User: The target is an N-acetyltransferase domain-containing protein: MSTLVEDNPAKHRFEILIDDALAGFTAYLARGEVLVFTHTEVDRSFQGKGVGSALMRETLDQIRARGTKVVPQCPFMAAFIDKHPEYADLVADLP

The starting antibody Fv, with its heavy chain (HC) and light chain (LC) each numbered sequentially, is: VH: EVQLVQSGAEVKKPGSSVKVSCKASGGIFSNFDISWVRQAPGQGLEWMGVISLSFDMINYAQKFQGRVTITADESTSTAYMELSSLRSEDTAVYYCARLLYLYGAFDSWGQGTLVTVSS VL: NFMLTQPHSVSESPGKTVTISCTRSSGKILYSIVQWYQQRPGSAPTTVIYEDDKRPSGVPDRFSGSIDSSSNSASLTISGLKTEDEADYYCQSFDYTIKEYVFGGGTKLTVL

Predicted structure:
């Protein structure tokens, strides 16, 4: 079983592929120097395999590597970051 | 095209509970986020909570925490909202609405269910 | 936590243009997503603008949305007003700090 998380800029989303099948995505809008994440979807057939958490972790790791920031307008990403405070510094400083 | 059809109007006494249903057709129900939004007579829209079926997540607005329960039955493609300890100020039209994953907007709304709380 | 403040009512004549504001009380609106809903009397709301400025299929292009960073507000603009545009209009965003969906108080548009 192979797992890959990739940014798809043409579709404005990070995608998680499992054995080359699209298993889910997290969508964003670019706003200045930040990415505003709008929602996340995981295909039901991949539920129970940690796909949502893997998508969040890999997406946030790649964002860190780019040196960009996020705004988690996506409720799933907001909840994920609350549970994983090592990613809290990626949230854009919006007082 | 997604359609949401809600249960009929209800008249309730203070202190009781109400359970409103929202049956979905079209789309893949197990991928839906279903929110409940209410509107008291002559008032604005008030978000109550959401069930995200694809993530098995439920969030409630803090105002309703402890009184609202949102559930779903995937076998019948039906979401439910139960509001307990009813008061006269809970008189409102209750809507279910699907959150469109793409942009965080409520793109499909049920027809509304009037709940009247009176003695 | 933030609030979205709308004028209580606006009015304008058929054929003219109206703008309904939606002001965010804290945090920068530039980094949020604003939706707009139309609600005719006795009906459920329908989406007229999503993602600040995009129209769902079937919404006429005389409906437009915009964001103004300097006033920290969103606007819904309706040009070529028709009598069927008479409705209540709500803006909406998501508060990711408390994980709640926030609606503006609503604006009653009267077409005279």
């Amino acid at each position: 079983m192979s797992t890959l998380v990739e940014d798809n800029p043409a579709k404005h989303r990070f995608e998680i592929l499992i054995d080359d099948a699209l298993a889910g995505f997290t969508a964003y809008l670019a706003r200045g120097e930040v990415l505003v994440f709008t929602h996340t979807e995981v295909d039901r057939s991949f539920q129970g395999k940690g796909v949502g958490s893997a998508l969040m972790r890999e997406t946030l790791d790649q964002i860190r590597a780019r040196g960009t920031k996020v705004v988690p307008q996506c409720p799933f990403m907001a909840a994920f970051i609350d549970k994983h405070p090592e990613y809290a510094d990626l949230v854009a400083d919006l007082p | 095209e997604v359609q949401l059809v809600q249960s009929g109007a209800e008249v309730k006494k203070p202190g009781s509970s109400v359970k409103v249903s929202c049956k979905a057709s079209g789309g893949i129900f197990s991928n839906f986020d279903i929110s409940w939004v209410r509107q008291a007579p002559g008032q604005g829209l008030e978000w109550m909570g959401v069930i995200s079926l694809s993530f098995d997540m439920i969030n409630y607005a803090q105002k309703f925490q402890g009184r609202v329960t949102i559930t779903a039955d995937e076998s019948t493609s039906t979401a439910y909202m139960e509001l307990s300890s009813l008061r006269s100020e809970d008189t409102a039209v209750y809507y279910c609405a699907r959150l469109l994953y793409l942009y965080g907007a409520f793109d499909s709304w049920g027809q509304g269910t009037l709940v009247t709380v009176s003695s | 936590n933030f609030m979205l403040t709308q004028p209580h009512s606006v009015s304008e004549s058929p054929g003219k243009t109206v703008t309904i504001s939606c002001t965010r009380s804290s945090g920068k609106i530039l980094y949020s997503i604003v939706q707009w809903y139309q609600q005719r009397p006795g009906s459920a709301p329908t989406t007229v603008i999503y993602e600040d400025d995009k129209r769902p299929s079937g919404v006429p292009d005389r409906f437009s949305g915009s964001i103004d960073s300097s006033s920290n507000s969103a606007s819904l603009t309706i040009s070529g007003l028709k009598t069927e545009d008479e409705a209540d209009y709500y803006c909406q965003s998501f508060d990711y700090t408390i994980k709640e969906y926030v609606f503006g108080g609503g604006t009653k548009l009267t077409v005279l």

Expert: Every structure and outcome here reflects a computed picture of the interface rather than a measurement.

User: Would the LC Lys99Ala variant be predicted to bind more weakly than the starting sequence, or more strongly?

Expert: Probably neither, so the parent sequence stays. Alanine gives up contact with target Ala78 and Ala79 and a salt bridge to Asp82. These may be dispensable, or offset by new contacts with target Gln73.

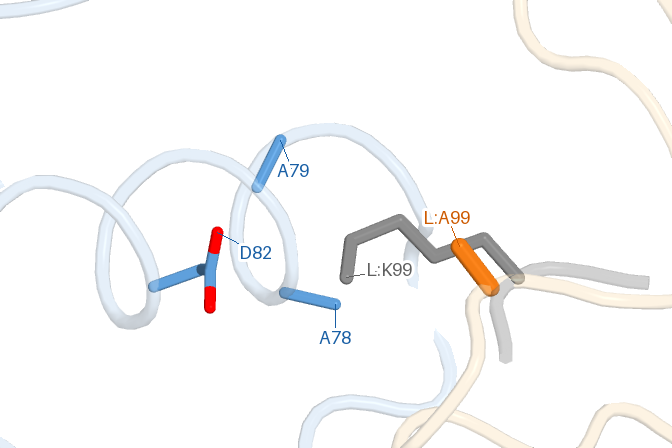
LC Lys99Ala, with the old side chain gray, the new one orange, and target Ala78, Ala79 and Asp82 blue. In every panel, a dashed line is a polar contact in that particular model; the text follows the consensus of the predictions, so the two can differ.

User: Would HC Asp33Ala with LC Lys99His bind less well than the parent sequence?

Expert: No, it is predicted to bind better, and both replacements carry forward. Histidine still meets target Ala78 and Ala79, with a hydrogen bond to Asp82 replacing the salt bridge, while LC Tyr31 and Ile33 engage target Gln73. HC position 33 has no stable contact before or after, but either replacement could be responsible.

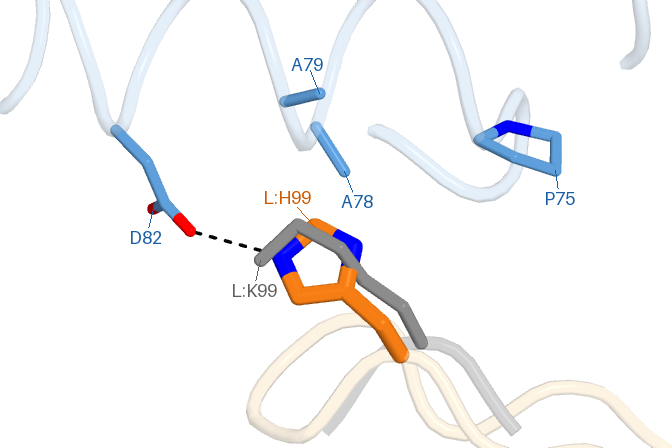
LC Lys99His beside target Pro75, Ala78, Ala79 and Asp82.

User: How would you describe the impact of HC Leu102Pro with HC Tyr103Phe?

Expert: Positive, by prediction, and this becomes the parent sequence. Both old residues only graze target His39. Proline settles against it, while phenylalanine makes no lasting contact. The closer fit may outweigh packing lost elsewhere, though neither replacement is tested alone.

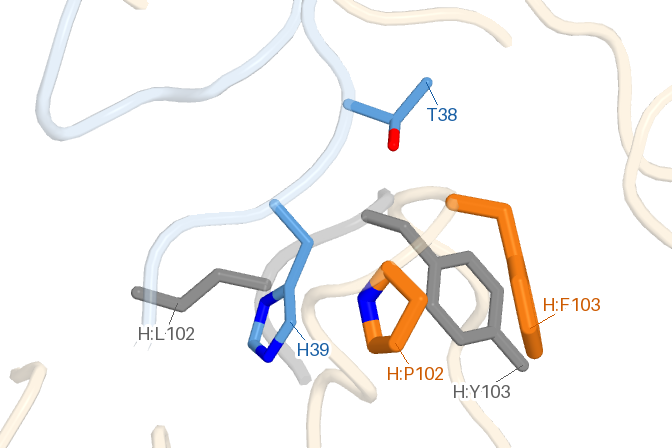
HC Leu102Pro and Tyr103Phe near target Thr38 and His39, with the old binder overlaid on the new pose.

User: Would LC Phe94Leu make binding weaker or stronger?

Expert: Weaker, the prediction says. Leucine still touches target Gln73 and Pro75, so the partners alone don't explain it. A flat aromatic ring may cover the proline better than a branched side chain.

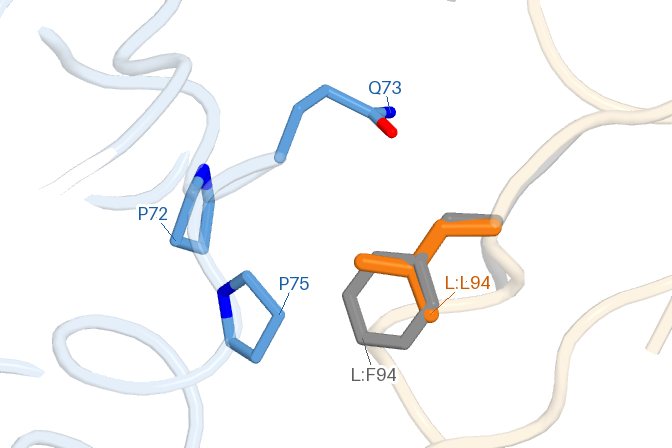
LC Phe94Leu beside target Pro72, Gln73 and Pro75.

User: Would LC Ser32Leu with LC Ile33Phe bind less well?

Expert: Yes, it is expected to. Leucine preserves the backbone hydrogen bond to target Arg31, and phenylalanine adds target Leu29, Arg31 and Val36 to isoleucine's partners, Thr38 and Gln73. A backbone hydrogen bond to that glutamine shifts from LC Tyr31 to LC Phe94, so the added bulk may unsettle the fit.

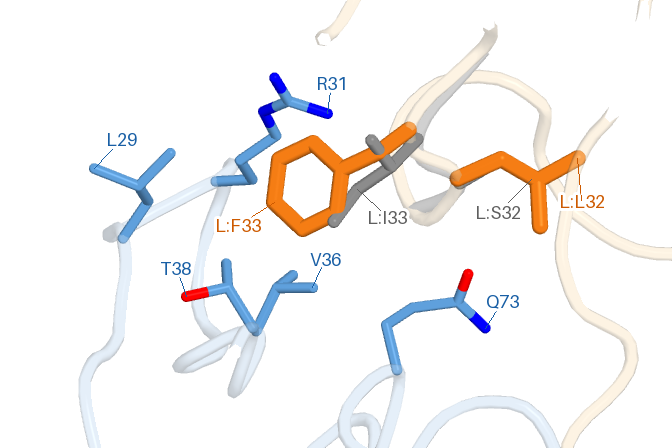
LC Ser32Leu and Ile33Phe among target Leu29, Arg31, Val36, Thr38 and Gln73.

User: What impact would LC His99Phe have?

Expert: Negative, as modelled. In the current parent sequence, histidine rests on target Pro75, and phenylalanine does likewise. The contacts leave the loss unexplained, though histidine's smaller, polar ring may suit the spot better.

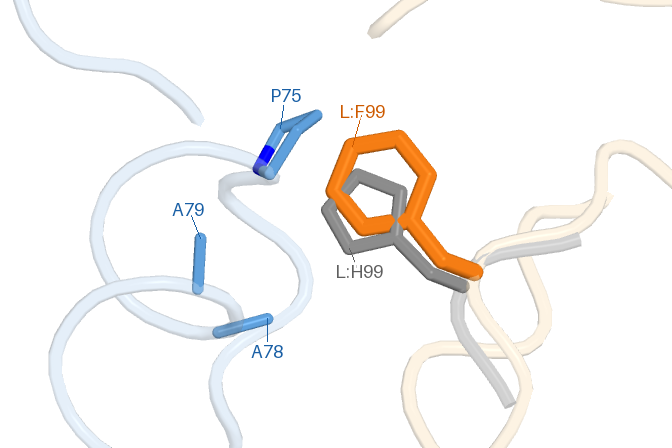
LC His99Phe near target Pro75, Ala78 and Ala79.

User: Would HC Pro102Val with LC His99Thr bind more weakly or more strongly?

Expert: Far more weakly, by prediction. Valine only brushes target Thr38 and His39, and threonine loses target Pro75. Loosening two patches together plausibly explains the large drop, but their shares are unknown.

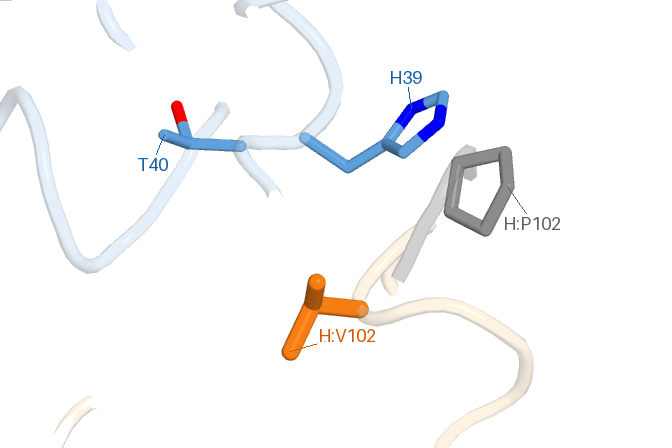
HC Pro102Val near target His39 and Thr40, with the old binder overlaid on the new pose.

User: Would the variant with HC Phe55Trp and HC Met57Val bind less well?

Expert: Yes, predicted binding is much poorer. Tryptophan retains target Phe76 but loses Thr40, and the short valine reaches neither of methionine's partners, target Phe76 and Ala79. The original pair seems better shaped for this largely hydrophobic patch.

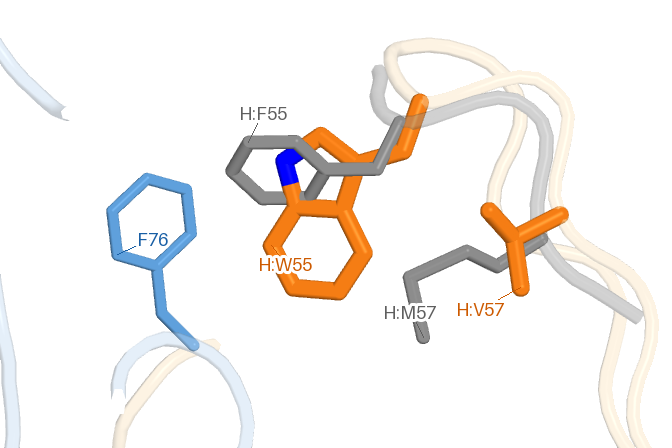
HC Phe55Trp and Met57Val around target Phe76, with the old binder overlaid on the new pose.

User: How would HC Pro102Arg affect binding?

Expert: Positively, according to the prediction, so arginine joins the parent sequence. Both residues lie against target His39, leaving no obvious explanation in the contacts. Arginine's charge may complement nearby target Glu41, although no salt bridge appears.

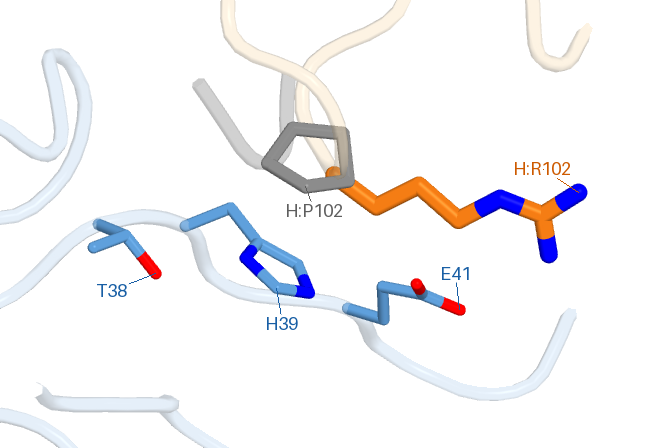
HC Pro102Arg beside target Thr38, His39 and Glu41.

User: Would HC Arg102Ser with LC Gly27Arg be weaker than that parent sequence, or stronger?

Expert: Weaker, as computed. Serine still contacts target His39, and LC Arg27 reaches target Pro95, whereas glycine only skimmed Asp93. Shortening HC position 102 or losing glycine's flexibility could each be costly.

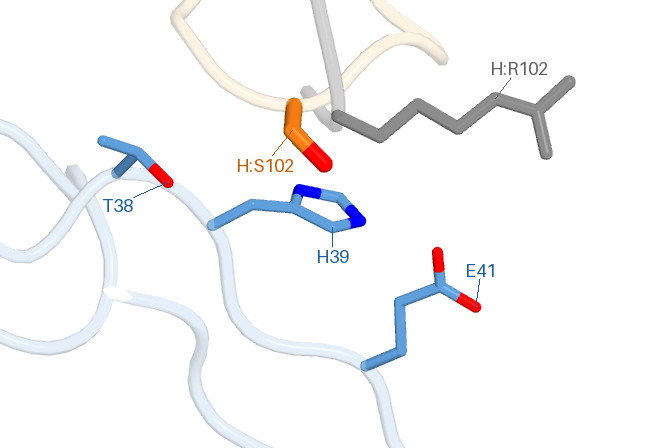
HC Arg102Ser beside target Thr38, His39 and Glu41.

User: Would HC Tyr101Val with LC Tyr96Val bind less well?

Expert: Yes, that is the prediction. HC position 101 moves from target Pro75 to His39. LC Val96 keeps target Pro72 and gains Gln73, but loses Val71 and Val91. Valine is probably too short to span the nonpolar surfaces that the rings cover.

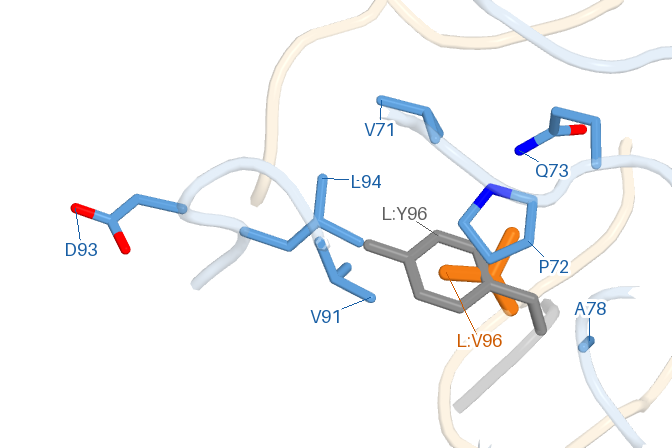
LC Tyr96Val near target Val71, Pro72, Gln73 and Val91.

User: How would you describe the impact of HC Ser30Thr?

Expert: Negligible in the prediction, so serine stays. Either small hydroxyl side chain just grazes target Arg44, and a new contact between that arginine and HC Asn31 brings no clear benefit.

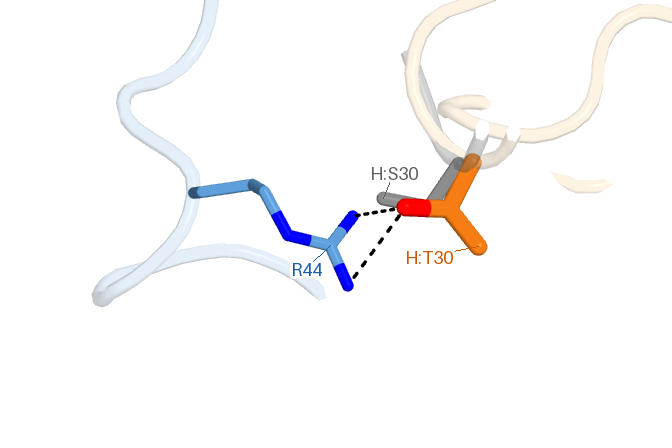
HC Ser30Thr beside target Arg44.

User: Would LC Ser32Trp with LC Glu51Tyr weaken or strengthen binding?

Expert: It is predicted to weaken it greatly. Tryptophan trades the backbone hydrogen bond to target Arg31 for contact with Val71 and Pro72 and a hydrogen bond to Asp93. Tyrosine engages target Leu29 and Thr38, which glutamate hardly reached. However, LC Tyr31 loses its bond to target Gln73, LC Ile33 leaves target Thr38, and LC Tyr96 leaves target Val71. The large rings appear to displace established interactions.

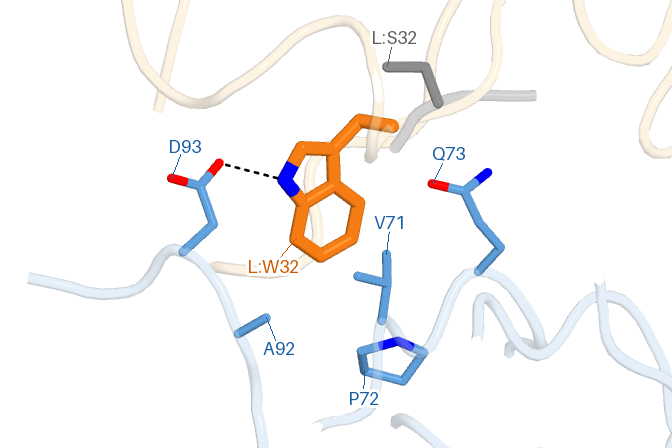
LC Ser32Trp near target Val71, Pro72 and Asp93.

User: Would the HC Tyr101Phe variant bind less well?

Expert: No, it is expected to bind about as well, and the parent sequence is kept. Both rings sit against target Pro75, suggesting that the hydroxyl adds little.

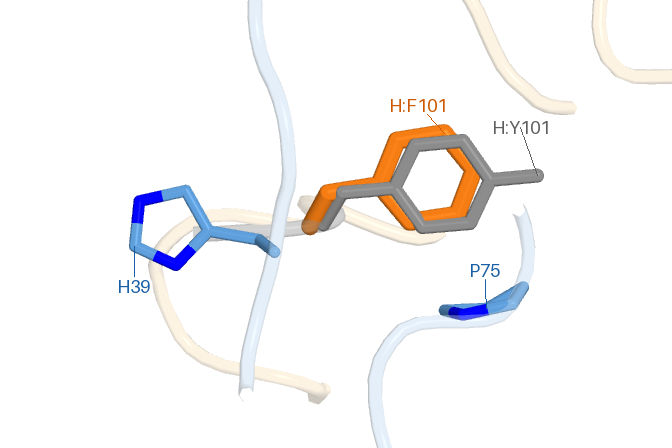
HC Tyr101Phe beside target His39 and Pro75.

User: What impact would LC Phe94Leu with LC His99Gln have?

Expert: A negative one, by prediction. Leucine keeps target Gln73 but loses Pro75. Glutamine meets target Ala78 and hydrogen-bonds to the Pro72 backbone, where histidine now makes only glancing contacts. Since LC Phe94Leu alone hurts an earlier parent sequence, it probably contributes here.

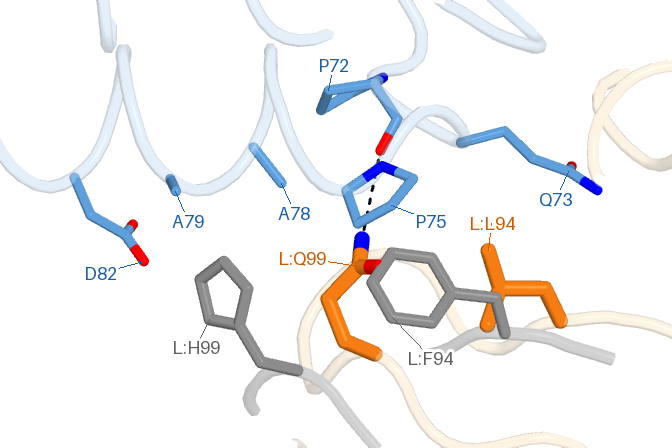
LC Phe94Leu and His99Gln near target Pro72, Gln73, Pro75 and Ala78.

User: Would HC Asn31Tyr with LC Tyr101Leu bind more weakly or more strongly?

Expert: Much more weakly, as modelled. HC position 31 exchanges a hydrogen bond to target Gln47 for contact with Arg44, and LC position 101 loses its light touch on target Pro75. HC Met57 also leaves target Ala79. The hydrogen bond may matter, or LC Tyr101 may brace neighboring loops.

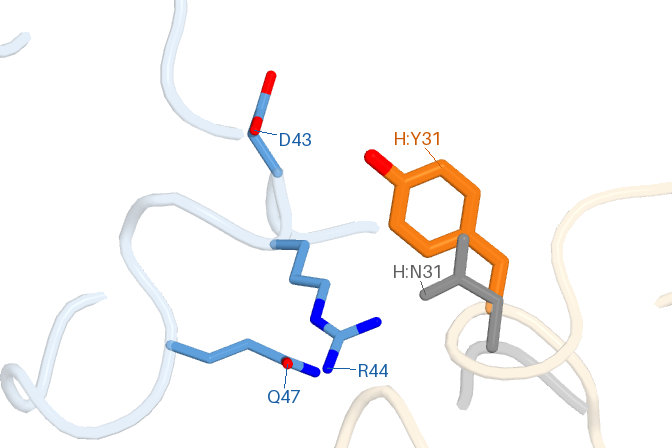
HC Asn31Tyr near target Asp43, Arg44 and Gln47.

User: Would LC Tyr31Arg bind less well than the parent sequence?

Expert: Yes, predicted binding falls. Arginine keeps target Val34, Val71 and the backbone hydrogen bond to Gln73, and forms a salt bridge with Asp93. Yet both it and LC Leu30 lose packing against target Arg31. Charge pairing seems a poor substitute for the ring, perhaps partly because the two arginines repel.

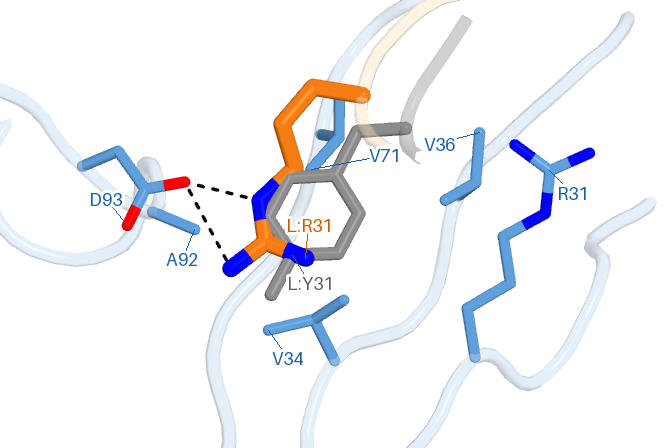
LC Tyr31Arg among target Arg31, Val34, Val71 and Asp93.

User: How would LC Tyr31Gly with LC Tyr96Phe affect binding?

Expert: Negatively, the prediction suggests. Glycine retains the backbone hydrogen bond to target Gln73 but has no side chain to cover Arg31, Val34, Val71 and Asp93. Phenylalanine preserves contact with target Val71, Pro72 and Val91, making glycine the likelier cause, though it is not tested alone.

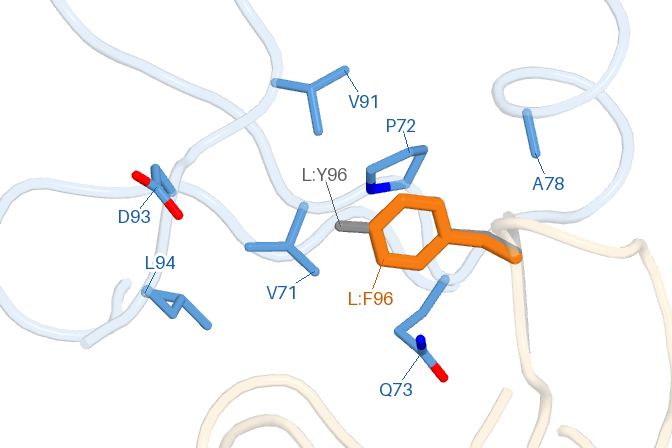
LC Tyr96Phe near target Val71, Pro72 and Val91.

User: Which design is best overall?

Expert: The one carrying HC Asp33Ala, Leu102Arg and Tyr103Phe with LC Lys99His. It has a confidently modelled interface and is predicted to bind far better than the start: VH: EVQLVQSGAEVKKPGSSVKVSCKASGGIFSNFAISWVRQAPGQGLEWMGVISLSFDMINYAQKFQGRVTITADESTSTAYMELSSLRSEDTAVYYCARLLYRFGAFDSWGQGTLVTVSS VL: NFMLTQPHSVSESPGKTVTISCTRSSGKILYSIVQWYQQRPGSAPTTVIYEDDKRPSGVPDRFSGSIDSSSNSASLTISGLKTEDEADYYCQSFDYTIHEYVFGGGTKLTVL

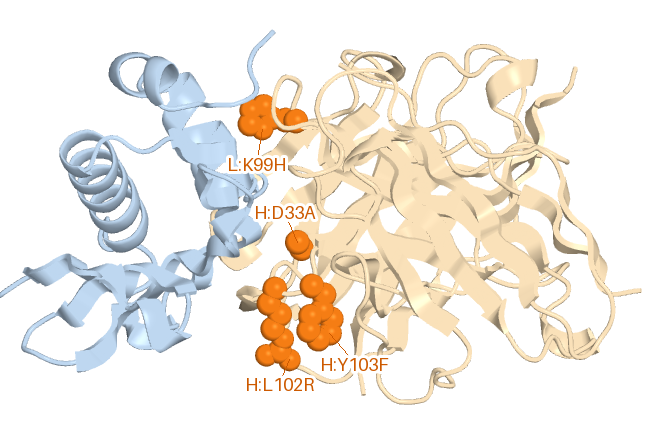
The final complex, with the target pale blue, the binder pale orange and side chains that differ from the start as orange spheres.

User: What does this target want from a binder?

Expert: The predictions favor aromatic rings on its nonpolar patches: LC Tyr31 on target Val34 and Val71, LC Tyr96 on target Val71, Pro72 and Val91, and LC Phe94 on target Pro75, joined by tyrosine or phenylalanine at HC position 101. HC Phe55 and the long, flexible Met57 cover target Phe76.

Among the residues tried, they prefer arginine at HC position 102, against target His39, and histidine at LC position 99, although its gain comes paired with HC Asp33Ala. The favored design also has polar anchors: HC Asn31 to target Gln47, and LC Asp52 and the LC Leu30 and Ser32 backbones to target Arg31.

The predictions disfavor replacing the contacting rings with nonaromatic side chains, and adding bulk at and around LC position 32. Extra contacts or salt bridges seem to offer little when they disturb the existing fit.